Biochemist: The target is a GNAT family acetyltransferase from Lachnospiraceae: MIQRDDILSMEFLKKTEFTGSHQGMRYRLESVSREEGKVLLATVWPEPFNFVTTPEEKKQREEFTFDEDGVTDAVAWMNDRLFEDREQWQDSRRNWDQCLHLEV

The starting nanobody, numbered sequentially rather than by an antibody scheme, is: QVQLVESGGGLVQAGGSLRLSCTASGRTFSIYPVAWFRQAPGKEREFLATVYFGDDYTYYMDSVKGRFTISRDKGKNTVYLQMDSLKPEDTAVYYCTALEDGPGGAQYWGQGTQVTVSS

A model of the two together, with the target as the first chain:
């Protein structure tokens, strides 16, 4: 399971996105500016491909408060995604030929 | 920029062994997954096996499971494919591929190394 200690501090998240992987699920945490201030945006998608290469229809997103409580909630949400569809995440790790984008 | 170079191909008798190497310039494989593919004449590129070094997950297609093994040389940017009990149908150009993480990241391919298995 993903733990808070796997995630960088809020100080880093103010400056850059954080990307990780866990058992077939990739995830990204980033600050996003909204009219009323920053939010924490969590995105998950299947391995093996990176954020840019993965089609948008394979991505799932949720917003949280941009503070420690929000990171805790994001971790819980990501773990819920991971365990709800665990077999599908595990199966994705071998799907190297599904999103191949060769520079032509 | 990452460059991948495969090596170790050659001509071998059926039942023999070869070890392929995939070397990445200026990069470690500790956080990136690596996969091996092959392409036989007149056929499409075929996925063979992958390794995720972060948690040691590996997967091999049934056609190579038990015969092929992925490994890594610690302290080098090199991944190996040990191929044992080779068959004529293993004749192909073998490619490694790896992913760069992060925004704007890309999938990298090597130029390939020829493996020919004679009966």
């Amino acid at each position: 399971m993903i733990q808070r200690d796997d995630i960088l501090s809020m100080e880093f998240l103010k400056k850059t996105e954080f990307t990780g992987s866990h058992q077939g699920m990739r995830y990204r945490l980033e600050s996003v500016s909204r009219e009323e201030g920053k939010v924490l945006l969590a995105t998950v998608w299947p391995e093996p491909f990176n954020f840019v290469t993965t089609p948008e229809e394979k991505k799932q997103r949720e917003e949280f408060t941009f503070d420690e409580d929000g990171v805790t909630d994001a971790v819980a949400w990501m773990n819920d995604r991971l365990f709800e569809d665990r077999e599908q995440w595990q199966d994705s790790r071998r799907n190297w030929d599904q999103c191949l984008h060769l520079e032509v | 920029q990452v460059q991948l170079v495969e090596s170790g191909g050659g001509l071998v008798q059926a039942g023999g062994s070869l070890r392929l190497s995939c070397t990445a310039s200026g990069r470690t494989f500790s956080i990136y997954p690596v996969a091996w593919f092959r392409q036989a004449p007149g056929k499409e590129r075929e996925f063979l096996a992958t390794v995720y070094f972060g948690d040691d997950y590996t997967y091999y297609m049934d056609s190579v499971k038990g015969r092929f093994t992925i490994s890594r040389d610690k302290g080098k940017n090199t991944v190996y494919l040990q191929m044992d009990s080779l068959k004529p149908e293993d004749t192909a150009v073998y490619y490694c591929t790896a992913l760069e993480d992060g925004p704007g990241g890309a999938q990298y391919w090597g130029q390939g190394t020829q493996v020919t298995v004679s009966s």

Structural biologist: All structures and effects of sequence changes here are computed predictions, not measurements.

Biochemist: What does Y57N/A106Q do?

Structural biologist: It brings a large predicted loss, with no reliable placement of the nanobody. Binder Tyr57 in CDR2 originally rests against target Arg93, while Ala106 in CDR3 only grazes target Asn50. Losing the aromatic ring may be the cost, but the two replacements cannot be separated. The starting sequence remains the template.

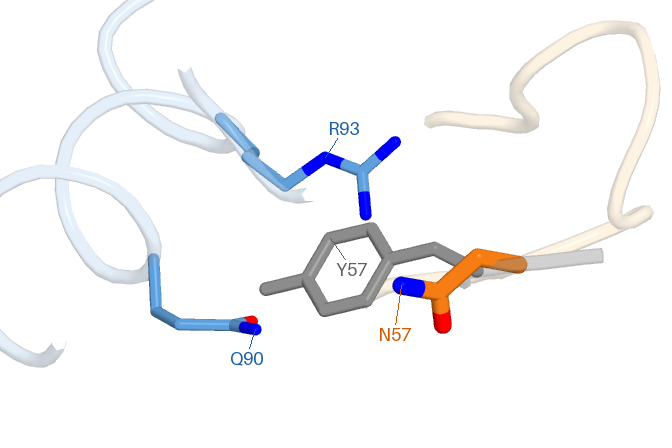
Y57N laid onto the earlier pose near target Gln90 and Arg93, with the old side chain gray, the new orange and target residues blue. In every panel, a dashed line is a polar contact in that particular model; the description keeps to bonds found in a majority of the models.

Biochemist: And E100D/G105Q, in CDR3?

Structural biologist: A predicted gain, making this the template. Gly105 hardly reaches the target, whereas Gln105 hydrogen-bonds to target Thr53 and the backbone of Pro48 and Asn50, and lies against Phe49. That plausibly outweighs two lost hydrogen bonds, from binder Glu100's backbone to target Asn50 and from binder Tyr59 to target Arg94.

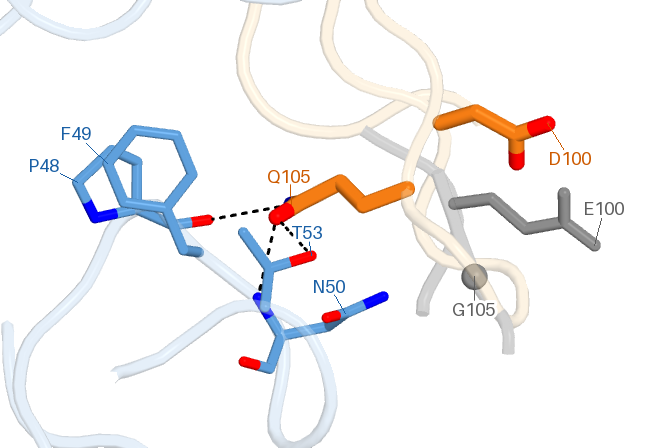
G105Q and E100D with target Pro48, Phe49, Asn50 and Thr53.

Biochemist: How does P33A/Y52R/G104T fare?

Structural biologist: The predicted effect is strongly negative, and no convincing complex emerges. In the template, Pro33 touches target Pro48 and Trp96, Tyr52 fits against target Glu47, Pro48 and Arg93, and Gly104 makes little contact. An arginine beside Arg93 might be repelled, though that is only one possible cause.

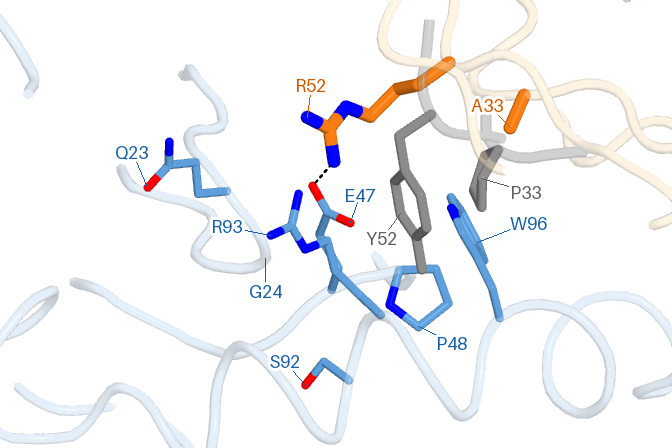
Y52R and P33A with target Glu47, Pro48, Arg93 and Trp96.

Biochemist: What about P33Y/T50Y/Y59T/G102P?

Structural biologist: A large predicted loss, leaving the pose uncertain. Binder Pro33 and Thr50 both meet target Trp96, so two tyrosines could crowd it. The replacements also alter binder Tyr59, which lies on target Arg94, and Gly102, whose backbone hydrogen-bonds to target Asn50.

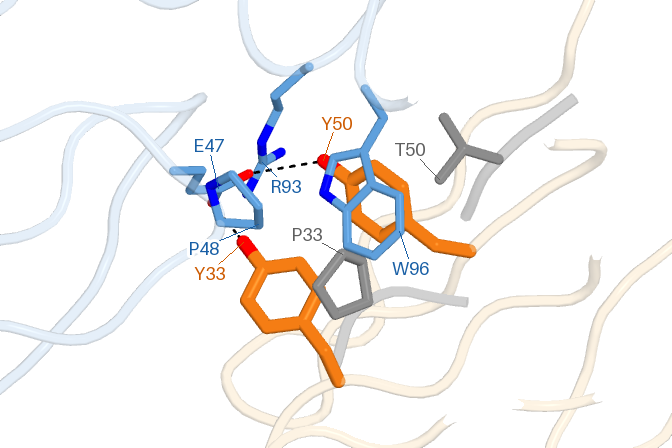
P33Y and T50Y with target Pro48, Arg93 and Trp96.

Biochemist: And A35V/Y57W?

Structural biologist: This design suffers a large predicted loss and cannot be placed confidently. Binder Ala35 sits against target Trp96, and binder Tyr57 against target Arg93. Both replacements add bulk while keeping similar chemistry, so shape may matter at either site.

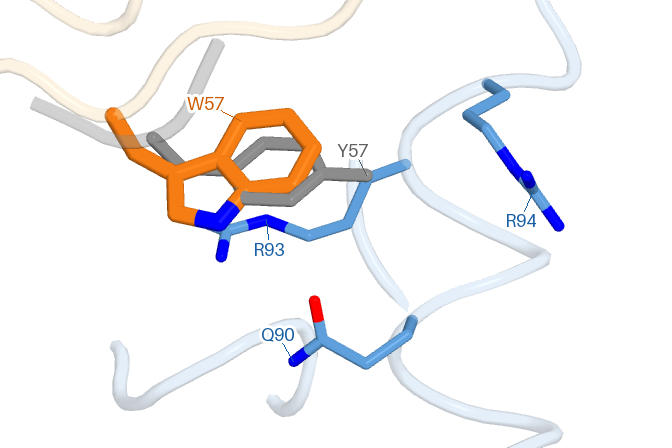
Y57W laid onto the earlier pose, near target Gln90, Arg93 and Arg94.

Biochemist: What happens with Y57V/Q105N?

Structural biologist: The predicted effect is sharply negative, with no dependable pose. Valine removes the ring covering target Arg93. Asparagine keeps the amide of binder Gln105 but is one carbon shorter, perhaps too short for the hydrogen bonds to target Pro48, Asn50 and Thr53.

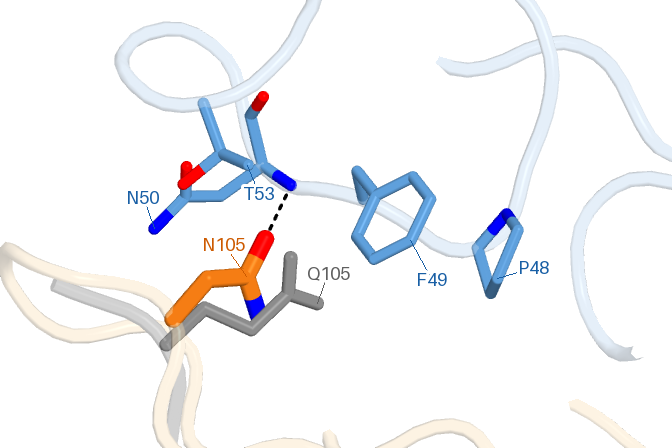
Q105N with target Pro48, Phe49, Asn50 and Thr53.

Biochemist: How about P33R/Y59D?

Structural biologist: Again a large predicted loss, and the arrangement is unresolved. A long, charged side chain replaces binder Pro33 beside nonpolar target Pro48 and Trp96. Aspartate could in principle pair with target Arg94, but it gives up the broad surface that binder Tyr59 offers there.

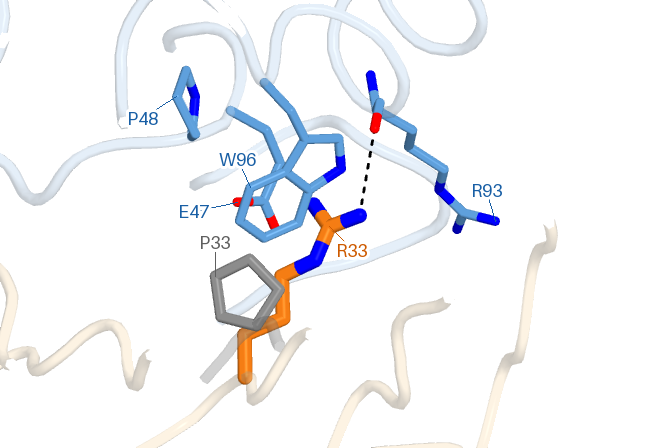
P33R with target Glu47, Pro48, Arg93 and Trp96.

Biochemist: And Y32S/Y57R/P103L/G104S?

Structural biologist: The predicted loss is large, with no trustworthy new contacts. Template Tyr32 hydrogen-bonds to target Glu47, while Pro103 and Gly104 only brush target Asn50. Losing that bond could hurt, as could swapping binder Tyr57 for a positive charge beside target Arg93.

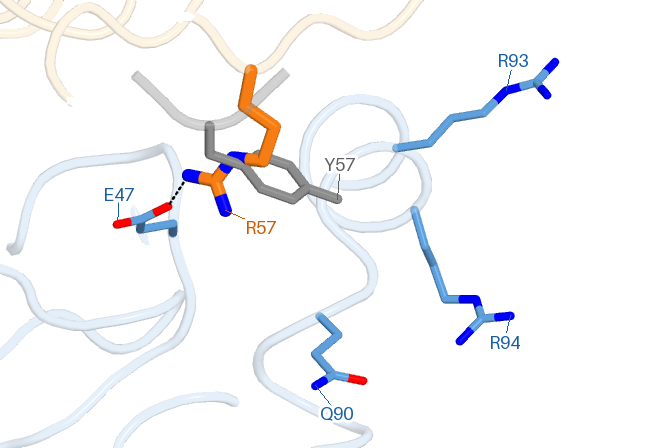
Y57R with target Glu47, Gln90, Arg93 and Arg94.

Biochemist: What does P33A/Q105Y/Q107L give?

Structural biologist: The predicted effect is positive, and all three enter the template. Ala33 keeps the contact with target Trp96. Tyr105 trades glutamine's hydrogen bonds for packing against target Leu102, Glu103 and Val104, plus a bond to the Glu103 backbone. Binder Leu107 retains target Cys99 and adds Leu102. Better coverage of the target's largely nonpolar C-terminal end may explain the gain, though binder Tyr32 also picks up contacts.

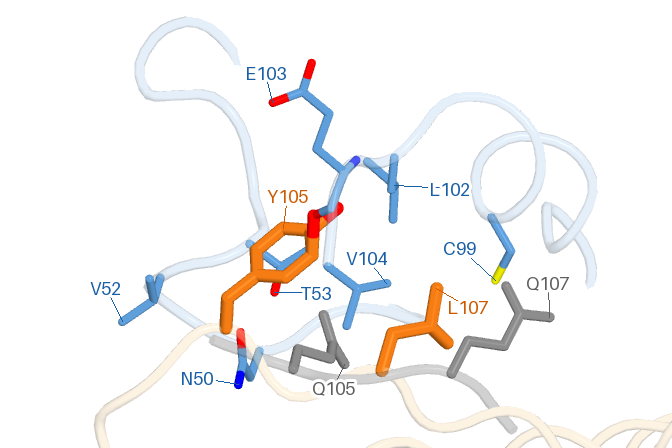
Q105Y and Q107L with target Thr53, Cys99, Leu102, Glu103 and Val104.

Biochemist: What about Y52M/Y57E?

Structural biologist: A large predicted loss. Both binder tyrosines lie against target Arg93 in the template. Met52 instead meets target Ser21 and Glu47, and Glu57 meets target Gln23. The salt bridge from binder Asp55 to Arg93 also disappears, suggesting that the rings help hold this arginine in a way an added negative charge does not.

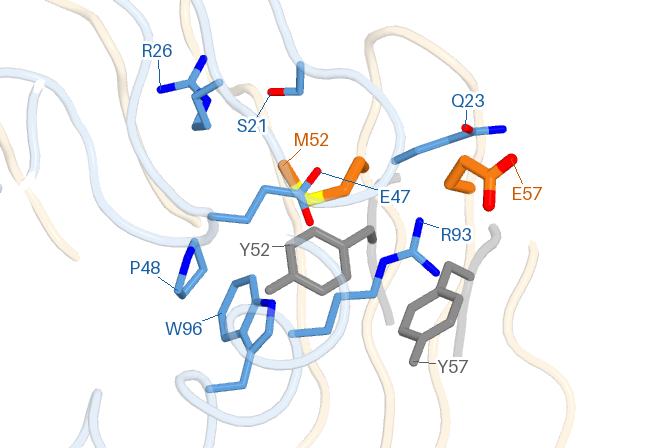
Y52M and Y57E with target Ser21, Gln23, Glu47 and Arg93.

Biochemist: And Y59R/L107K?

Structural biologist: Its predicted effect is strongly negative. Binder Arg59 still touches target Arg94, but brings like charges together. Lys107 hydrogen-bonds to the backbone of target Leu102, without leucine's packing against Cys99 and Leu102. Charge may suit either site poorly, and binder Tyr52 also loses its bond to the target Arg93 backbone.

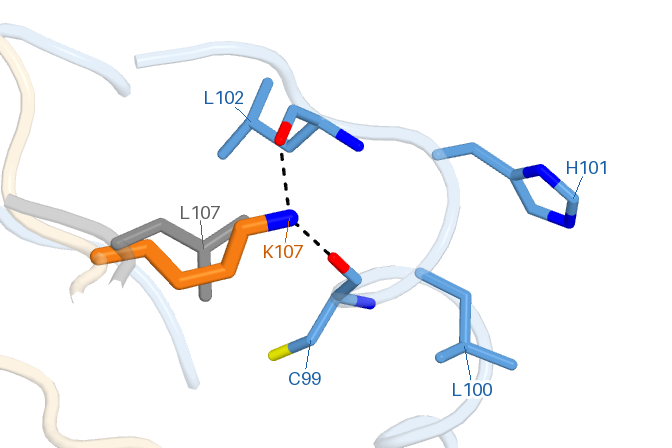
L107K with target Cys99, Leu100, His101 and Leu102.

Biochemist: How does A33H/D55I/Y57F/L99I do?

Structural biologist: It shows a large predicted loss and no credible pose. Binder Ala33 and Leu99 both border target Trp96, where added bulk or different branching might fit badly. Isoleucine cannot make Asp55's salt bridge to target Arg93, and Phe57 lacks tyrosine's hydroxyl. No single cause is isolated.

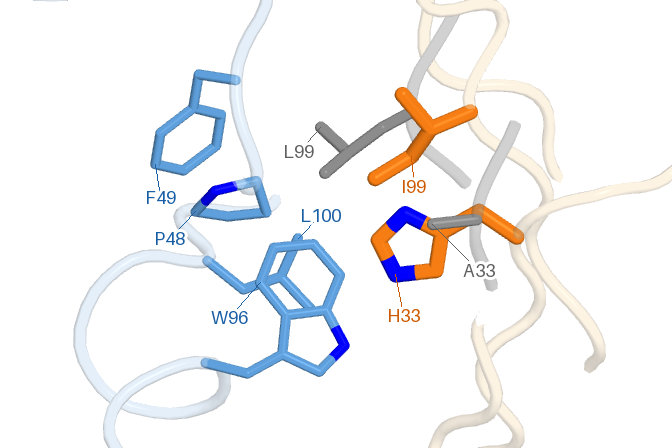
L99I and A33H with target Pro48, Phe49, Trp96 and Leu100.

Biochemist: And T50K/L107W?

Structural biologist: The predicted effect is heavily negative, with the docking uncertain. Binder Thr50 touches and hydrogen-bonds to target Trp96, a fit that lysine is unlikely to copy. Tryptophan may also be too large where binder Leu107 meets target Cys99 and Leu102.

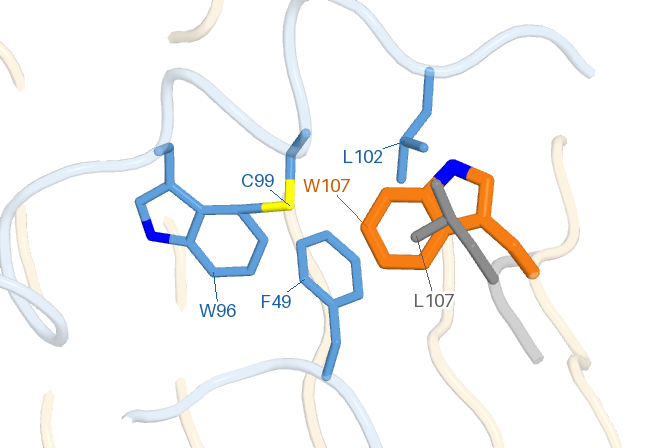
L107W with target Phe49, Trp96, Cys99 and Leu102.

Biochemist: What comes of A33L/A35Y/D101W/G104V?

Structural biologist: A large predicted loss, without a reliable complex. Both binder alanines against target Trp96 grow considerably, and the salt bridge from binder Asp101 to target Arg26 is no longer possible. Valine could also strain the loop where Gly104's backbone bonds to target Asn50.

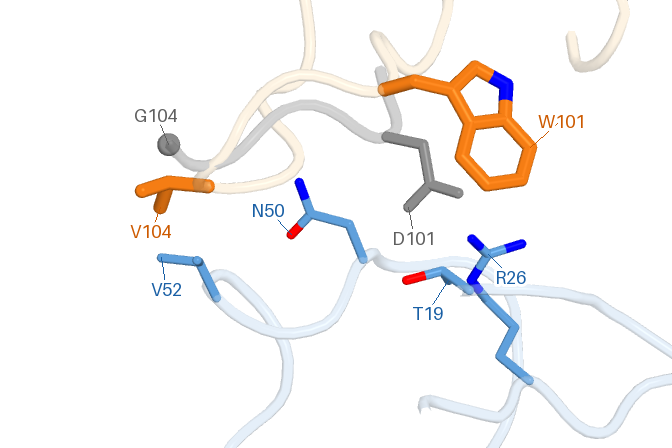
D101W and G104V laid onto the earlier pose, near target Thr19, Arg26, Asn50 and Val52.

Biochemist: How about Y32L/G54S/Y105Q/A106V?

Structural biologist: That yields a predicted gain and becomes the template. Gln105 recovers its hydrogen bonds to target Pro48, Asn50 and Thr53, while Val106 reaches target Val104, previously covered by Tyr105. The binder may thus satisfy both patches at once, and its framework Arg45 gains a salt bridge to target Glu103. Leu32 keeps only target Pro48 among tyrosine's partners, and Ser54 makes just glancing contact.

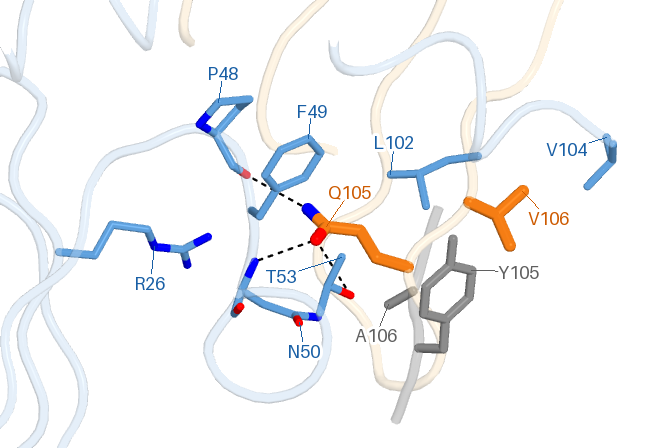
Y105Q and A106V with target Pro48, Asn50, Thr53, Leu102 and Val104.

Biochemist: And F29S/L32F, in CDR1?

Structural biologist: The predicted effect is positive, so both join the template. Phe32 extends leucine's contact with target Pro48 to Arg26 and Glu47, as a broad ring can. Binder position 29 has no consistent target contact before or after, making Phe32 the likelier contributor, though it is not tested alone.

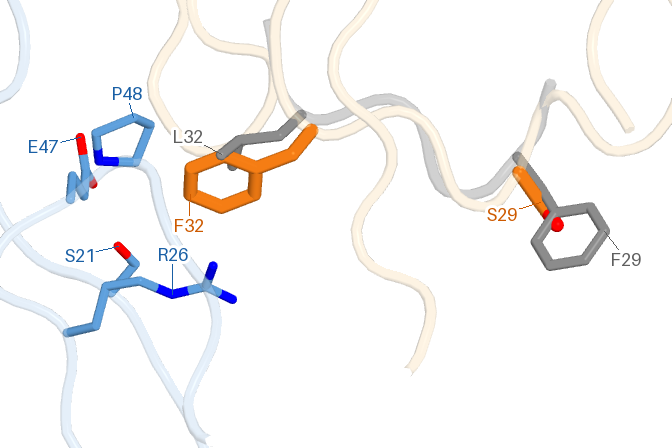
L32F and F29S with target Ser21, Arg26, Glu47 and Pro48.

Biochemist: What does Y57K/P103G/Y108R do?

Structural biologist: It causes a large predicted loss. Template Tyr57 now hydrogen-bonds to target Gln90 and Arg94 besides covering Arg93, whereas Lys57 merely skims Arg93. Binder Arg108 reaches target Val104, but Val106 loses that contact, and Gln105 loses its bonds to target Pro48 and Thr53. Binder position 103 stays peripheral, although glycine might loosen CDR3.

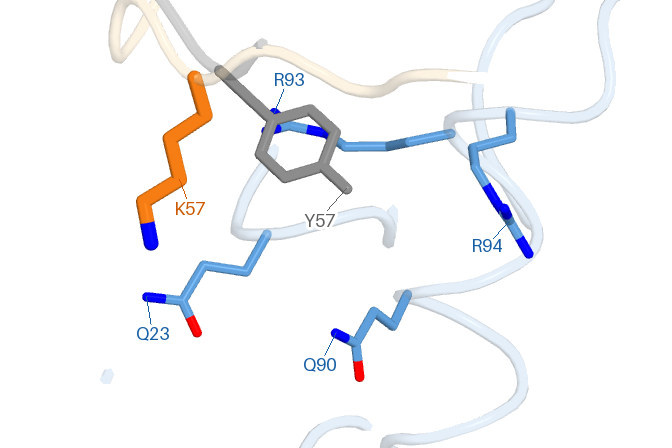
Y57K with target Gln23, Gln90, Arg93 and Arg94.

Biochemist: And A35R/Y59T/G102R/P103D?

Structural biologist: A predicted loss, though a less severe one. Arg35 keeps alanine's contact with target Trp96 and bonds to the backbone of Trp96, Asp97 and Cys99. Thr59 exchanges target Arg94 for a bond to Asp97, while contacts at binder positions 102 and 103 change little. However, framework Phe37 and Phe47 both lose target Trp96, which may outweigh the new bonds.

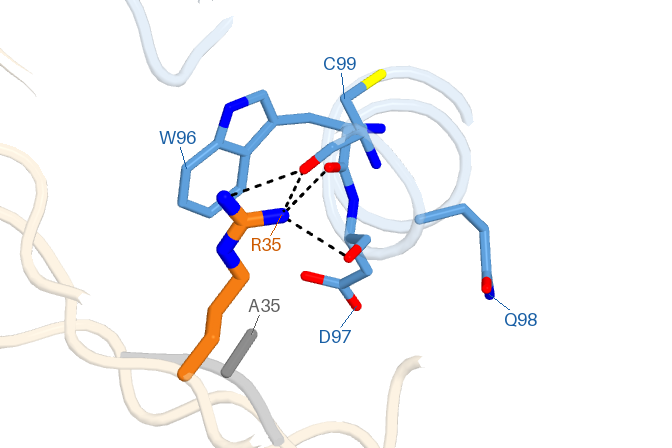
A35R with target Trp96, Asp97, Gln98 and Cys99.

Biochemist: What about T97Y/D101N?

Structural biologist: The predicted effect is strongly negative. Binder Thr97 only grazes target Trp96, and Tyr97 meets target Cys99. Asn101 reduces aspartate's salt bridge with target Arg26 to a hydrogen bond. Binder Leu107 also loses its contact with target Trp96 and its backbone bond to Leu102, so either the missing charge or the added bulk may unsettle CDR3.

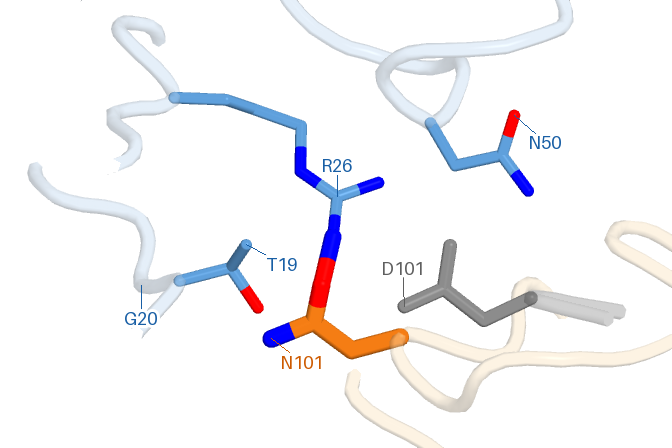
D101N with target Thr19, Gly20, Arg26 and Asn50.

Biochemist: Which design comes out best overall?

Structural biologist: The template reached with F29S/L32F, a large predicted gain over the start. It carries F29S/Y32F/P33A/G54S/E100D/G105Q/A106V/Q107L, and its modelled interface is confident.

Its sequence is: QVQLVESGGGLVQAGGSLRLSCTASGRTSSIFAVAWFRQAPGKEREFLATVYFSDDYTYYMDSVKGRFTISRDKGKNTVYLQMDSLKPEDTAVYYCTALDDGPGQVLYWGQGTQVTVSS

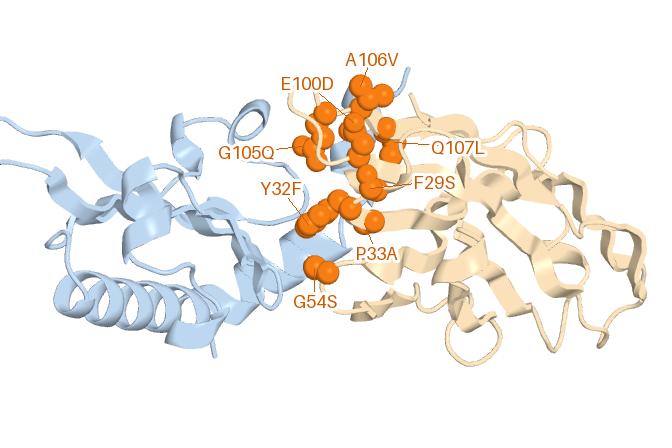
The whole final complex, with the target pale blue, the binder pale orange and side chains differing from the start as orange spheres.

Biochemist: So what does this target want from a binder?

Structural biologist: The predictions favor a close-fitting, mostly nonpolar pocket for target Trp96, made of the binder's small Ala33, Ala35 and Thr50 together with Phe37, Phe47 and Leu99. Around target Arg93 and Arg94, they favor tyrosines at binder positions 52, 57 and 59. Binder Asp55 and Asp101 supply salt bridges to target Arg93 and Arg26, respectively.

Near target Pro48, the preferred binder residues are phenylalanine at 32 for packing and glutamine at 105 for hydrogen bonds, although tyrosine is also accommodated at each. The target's C-terminal end suits the binder's aliphatic Val106 and Leu107.

The predictions disfavor designs that crowd the tryptophan pocket, replace those CDR2 tyrosines, neutralize either aspartate, or put lysine or tryptophan at binder position 107. Because every design combines replacements, these preferences are inferences rather than isolated effects.